Designing a minibinder against a PaaI family thioesterase

The starting design is a helical minibinder of 80 residues with a strongly acidic N-terminus. Its target is a PaaI family thioesterase from Alphaproteobacteria, and at the outset it has no reliably predicted way of sitting on that protein. Every structure and outcome here is a computational prediction, untested by experiment.

The target sequence is: MLPDASDDLDALNAFLHRSPLHRWLDCRILACDRSAGTVTVHLPDREELHRGEDGAVAHGGVVAALVDIAAHAALHAGLGRGIPTIDMRVDYLRPAVLPLTATATVVRSGANLGSADVVVAGEDGRVAAQGRAVFFTRPPAG

The starting binder sequence is: GDDDDDDDDDADNRELLAILLRLLDALAPHMTPEQRRQVQALKRRAAPANIGPGFDYDALDEEMADVIFEIMDAIGFFDQ

Each round makes several mutations in the baseline, meaning the best design so far, and compares the variant with it. Residues numbered up to 80 in this discussion are the binder's, and those with higher numbers are the target's.

Round 1 puts glutamate in place of Leu16, phenylalanine in place of both Asp61 and Ala65, and tyrosine in place of Phe69. With no settled pose, the old residues have no assignable contacts. Predicted affinity stays about the same, and the starting design remains the baseline. The added aromatic rings still leave the binder without a definite seat.

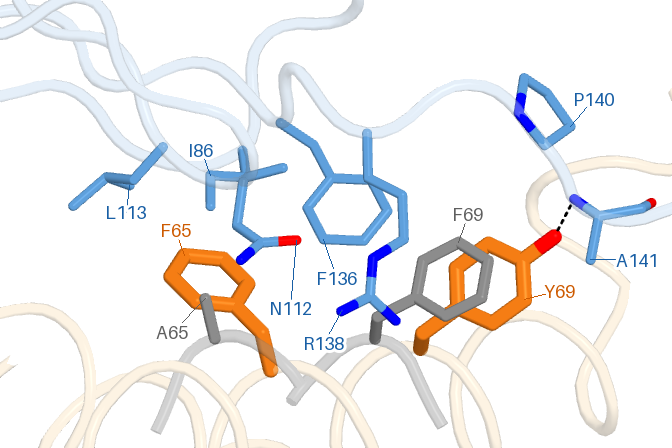
Tyrosine in place of Phe69 and phenylalanine in place of Ala65, with old side chains in gray, new ones in orange, and target residues including Asn112, Phe136 and Arg138 in blue. These views use one predicted model apiece and draw its polar contacts as dashes; the text counts only contacts that most of the models share.

Round 2 tries tyrosine in place of Asp12 in helix 1 and valine in place of Ala65 in helix 3, neither of which has known contacts. Predicted affinity rises, and this variant becomes the baseline. A pose now emerges. Tyr12 lies against the target's Val107 and Arg108 and hydrogen bonds to Ser115, all on strands, while Val65 nestles against Asn112, Phe136 and Arg138. The added nonpolar surface plausibly gives each helix a foothold, though the credit cannot be divided.

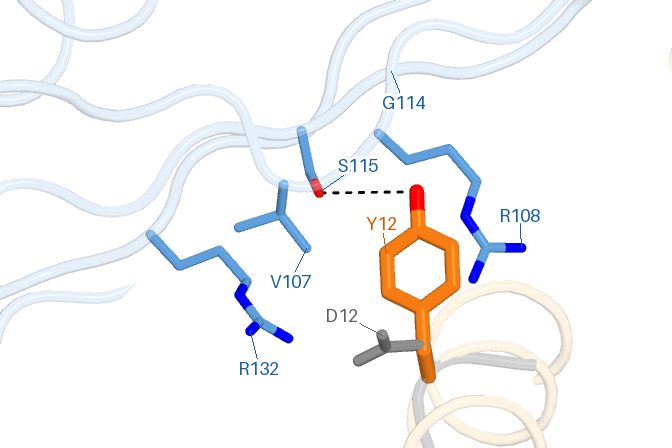
Tyrosine in place of Asp12 near the target's Val107, Arg108 and Ser115, with the old binder overlaid on the new pose.

Round 3 brings glutamate in place of Ala28, which has no lasting target contact, and lysine in place of Glu62, which grazes Asn112 and Arg138. The pair is predicted to be harmless but offers no gain, so it is dropped. Lys62 sets a positive charge near the positive Arg138. That this is tolerated suggests the charge at position 62 matters little.

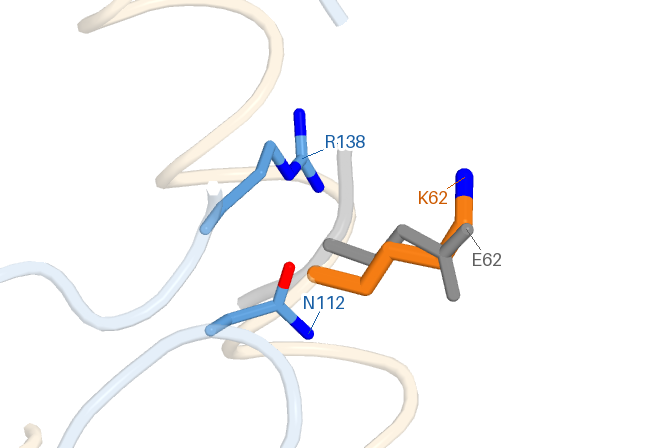
Lysine in place of Glu62, beside the target's Asn112 and Arg138.

In round 4, threonine goes in place of Val65, which rests on Asn112, Phe136 and Arg138, and valine in place of Phe78, a loop residue without a consistent partner. The variant underperforms in silico and is set aside. Its pose is uncertain. Threonine has valine's shape but exchanges a methyl for a hydroxyl, which may be costly to bury against Phe136. Losing the ring at position 78 could also contribute.

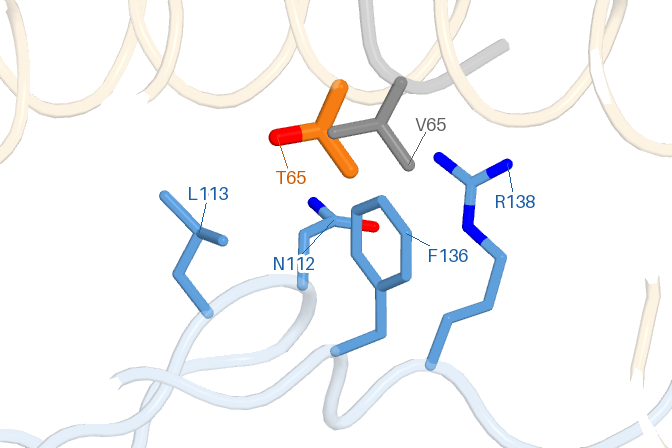
Threonine in place of Val65, with the target's Asn112, Leu113, Phe136 and Arg138.

Round 5 puts phenylalanine in place of Asn13, histidine in place of Leu16, methionine in place of Ile19 and tyrosine in place of Val65. In the baseline, Asn13 hydrogen bonds to Arg108, Leu16 covers Leu113 and Val134, Ile19 meets Asp87 and Val134, and Val65 sits by Phe136. Predicted affinity falls sharply, and the baseline stands. No dependable pose survives. A polar histidine on a hydrophobic patch and a bulky ring in valine's space are both reasonable suspects.

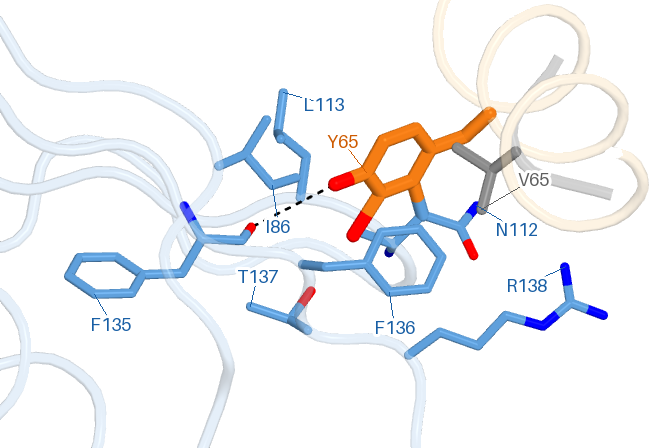
Tyrosine in place of Val65, among target residues including Asn112, Leu113, Phe136 and Arg138.

Round 6 tests valine in place of Leu20, which leans on Leu113, and arginine in place of Val65, the neighbor of Asn112, Phe136 and Arg138. This design is predicted to bind far more weakly and is discarded. It cannot be placed with confidence. Valine may fall short of Leu113, while arginine would bring bulk and like charge toward Arg138.

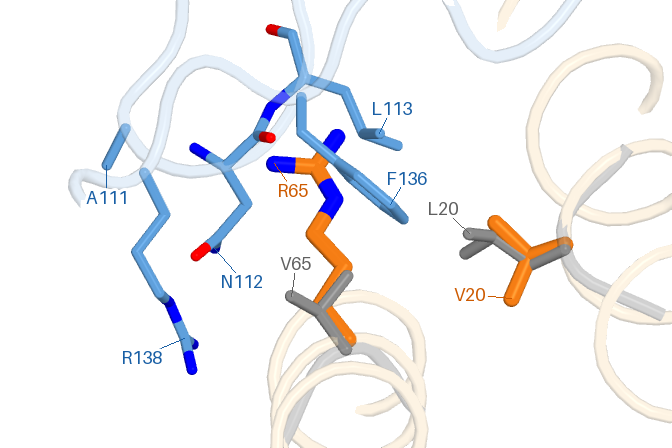
Arginine in place of Val65 and valine in place of Leu20, overlaid on the earlier pose near the target's Leu113, Phe136 and Arg138.

Round 7 has alanine in place of Asn13, the hydrogen bond partner of Arg108, and methionine in place of Asp61, which only brushes Leu113. Predicted affinity holds level, and neither mutation is kept. The new residues make no steady contact. The target's Arg108 loses its salt bridge to Asp9 but gains one to Asp58, along with packing from Leu16, so it seems able to trade partners.

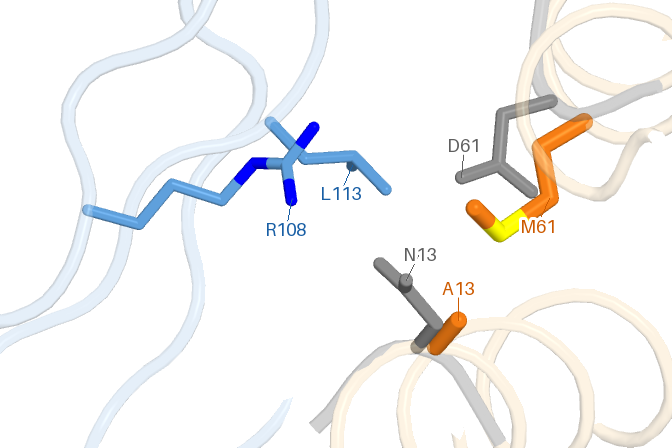
Alanine in place of Asn13 and methionine in place of Asp61, with the target's Arg108 and Leu113.

Round 8 puts leucine in place of Glu15, which forms a salt bridge with Arg132, and glutamine in place of Glu62, at the edge of Asn112 and Arg138. The variant performs about like the baseline in silico and does not replace it. Leu15 packs against Arg132, and Gln62 hydrogen bonds to Asn112. These contacts may offset the lost bridge, or the bridge may be worth little.

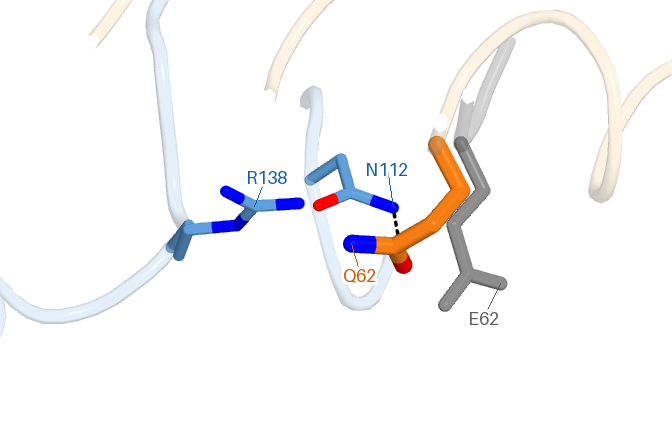
Glutamine in place of Glu62, next to the target's Asn112 and Arg138.

Round 9 introduces asparagine in place of Asp9 and arginine in place of Glu15. The old acids pair with Arg108 and Arg132, respectively. The combination is predicted to be harmful and is not kept. The pose becomes unreliable. Since the variant with a neutral residue at position 15 held level, repulsion between Arg15 and the target's Arg132 is a likely cause, perhaps compounded by the lost charge at position 9.

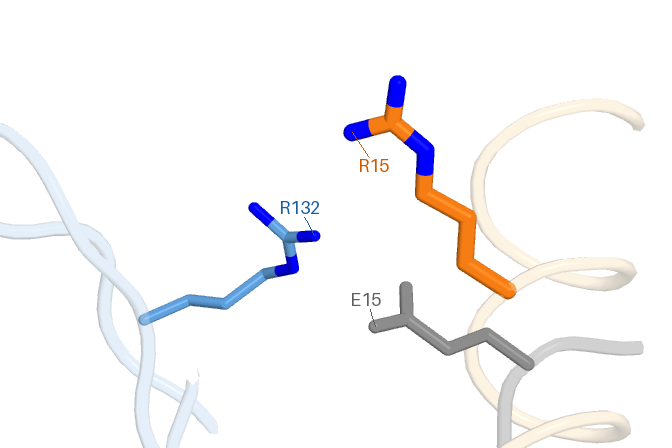
Arginine in place of Glu15, with the target's Arg132.

Round 10 combines glutamine in place of Asn13, asparagine in place of Leu23, alanine in place of Val65 and arginine in place of Phe78. Beforehand, Asn13 bonds to Arg108, Leu23 and Val65 both touch Phe136, and Phe78 has no regular contact. Predicted affinity falls, leaving the baseline unchanged. The binder has no clear placement, possibly because a polar residue at 23 and a smaller one at 65 both strip nonpolar cover from Phe136.

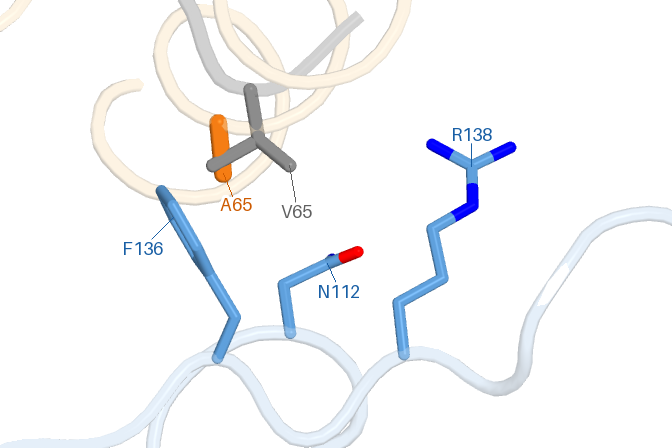
Alanine in place of Val65, near the target's Asn112, Phe136 and Arg138.

Round 11 tries serine in place of Asp61, which skims Leu113, and tyrosine in place of Phe78, which has no stable hold on the target. The variant is predicted to bind more weakly and is dropped. It has no trustworthy pose, a result that the sparse contacts of the old residues do not explain.

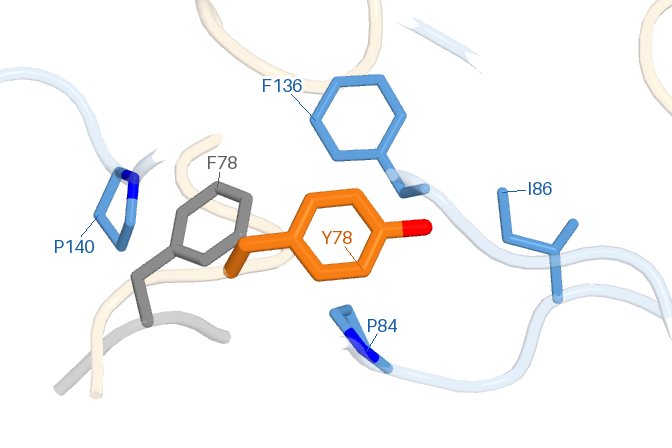
Tyrosine in place of Phe78, with the target's Pro84, Ile86, Phe136 and Pro140.

In round 12, glutamate goes in place of Asp9, the salt bridge partner of Arg108, and methionine in place of Leu16, which lies on Leu113 and Val134. This design outperforms the baseline in silico and takes over from it. Glu9 hardly touches Arg108, while Met16 keeps leucine's partners. Flexible methionine may fit that patch more closely, although neither mutation is tested alone.

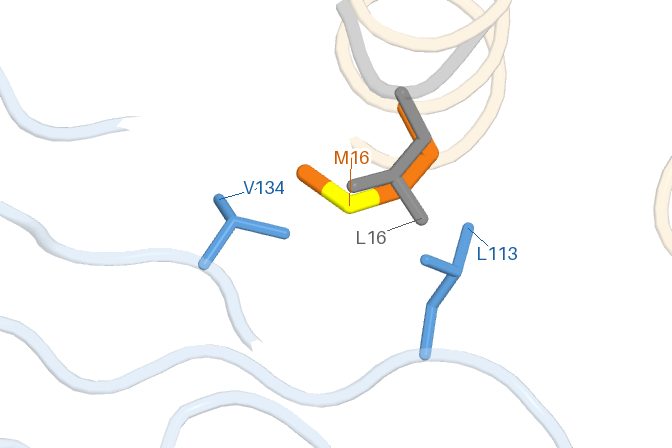
Methionine in place of Leu16, against the target's Leu113 and Val134.

Round 13 puts aspartate back in place of Glu9, with glutamate in place of Ala28, tyrosine in place of Phe69 and leucine in place of Met72. Glu9 grazes Arg108, Ala28 has no firm contact, Phe69 lies on Phe136 and Arg138, and Met72 rests on Phe136. The set is predicted to be helpful, and all four mutations enter the baseline. Asp9 regains its salt bridge, Tyr69 keeps the old ring's partners, Leu72 touches Phe136 only lightly, and Glu28 stays off the interface. The restored bridge is the most visible gain, but it need not be the cause.

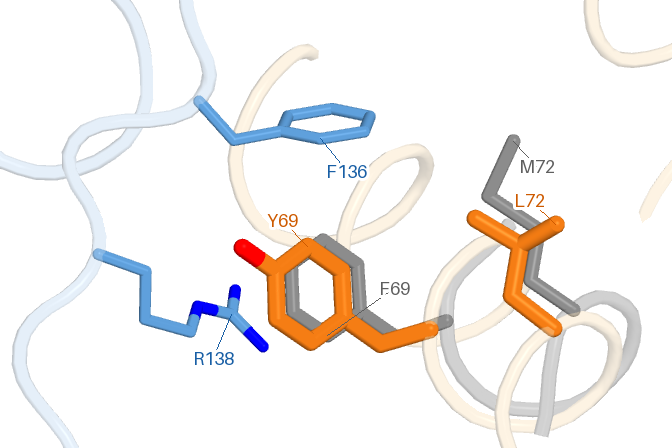
Tyrosine in place of Phe69 and leucine in place of Met72, by the target's Phe136 and Arg138.

Round 14 tests glutamate in place of both Asp9, which pairs with Arg108, and Tyr12, which covers Val107 and Arg108. Predicted affinity falls, so the baseline stays. Glu9 loses steady contact, while Glu12 hydrogen bonds to Ser115 and forms a salt bridge with Arg132. Arg108 also picks up contacts from Asn13, Met16 and Asp61. Because Glu9 was part of an improvement in round 12, suspicion falls mainly on position 12, where new polar contacts apparently cannot replace the ring's packing.

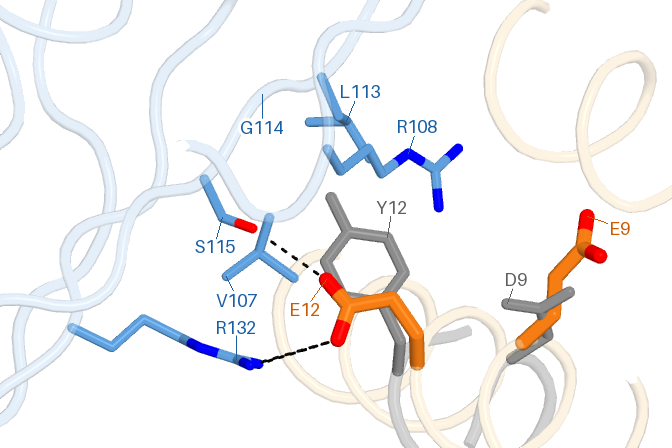
Glutamate in place of both Tyr12 and Asp9, with target residues including Val107, Arg108, Ser115 and Arg132.

Round 15 puts phenylalanine in place of Leu20, which contacts Leu113, and alanine in place of Glu62, which now has a backbone hydrogen bond with Arg138. The variant underperforms badly in silico and is rejected. Phe20 still meets Leu113, Ala62 only brushes Asn112 and Arg138, and Glu15 gains packing on Arg132. The ring may be too bulky, or the lost hydrogen bond may matter, but these modest changes do not fully explain so large a drop.

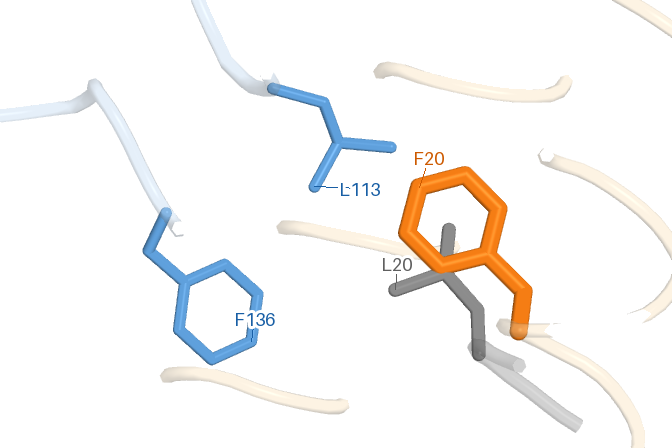
Phenylalanine in place of Leu20, near the target's Leu113 and Phe136.

Round 16 brings methionine in place of Leu23, which rests on Phe136, and leucine in place of Asp61, which skims Leu113. The design is predicted to bind more tightly and becomes the baseline. Met23 reaches Ile86 as well as Phe136, whereas Leu61 has no persistent contact. Elsewhere, Tyr69 gains a hydrogen bond to the backbone of Arg138, and Phe78 settles on Pro140. Methionine's longer reach is a plausible reason, though an indirect effect of Leu61 remains possible.

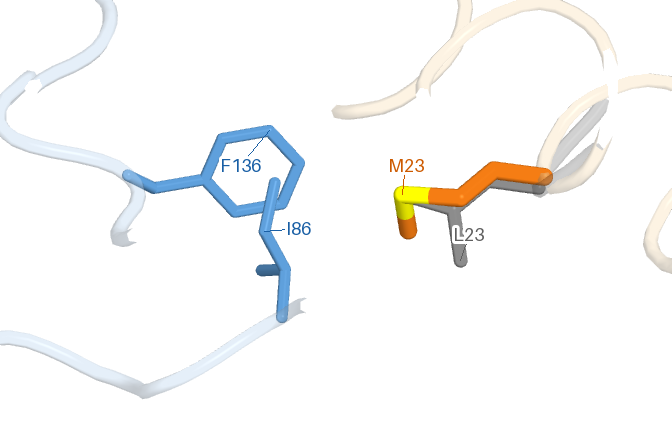
Methionine in place of Leu23, with the target's Ile86 and Phe136.

The round 16 design is the best overall, with a confidently modelled interface, and it far outperforms the start in silico. It differs from the start by Tyr12, Met16, Met23, Glu28, Leu61, Val65, Tyr69 and Leu72.

Its sequence is: GDDDDDDDDDAYNREMLAILLRMLDALEPHMTPEQRRQVQALKRRAAPANIGPGFDYDALLEEMVDVIYEILDAIGFFDQ

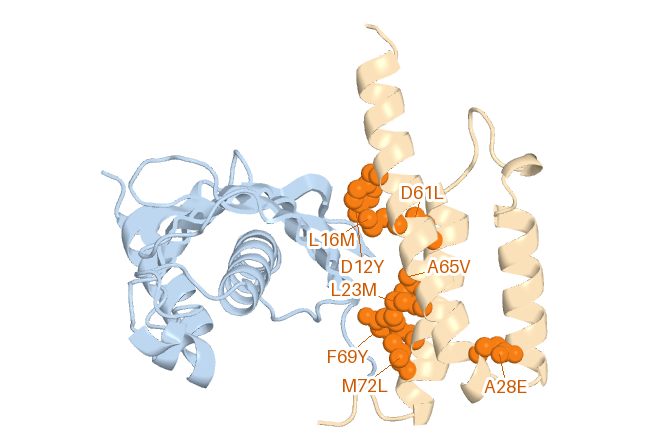
The whole final complex, with the target in pale blue, the binder in pale orange and the side chains that differ from the start as orange spheres.

Against this target, the predictions favor two helices laying nonpolar side chains over the exposed strands and neighboring loops, bearing in mind that no mutation is tested singly. Helix 1 does best with an aromatic ring at position 12 against Val107 and Arg108, flexible methionines at 16 and 23, and aliphatic Ile19 and Leu20, which together cover the target's Ile86, Leu113, Val134 and Phe136. Helix 3 does best with a compact valine at 65, followed by Ile68, Tyr69 and Leu72 around Phe136. In the binder's loop, Phe77 and Phe78 rest on the target's Pro84 and Pro140.

Around that core, the predictions favor complementary charges: the binder's Asp9, Glu15 and Asp66 pair with the target's Arg108, Arg132 and Arg138, and its Arg22 pairs with Asp87. They argue against trading the ring at 12 for an acid, putting a positive charge at 15, placing polar residues at 16 or 23, resizing Leu20, replacing Phe78, or making position 65 smaller, bulkier or more polar than valine.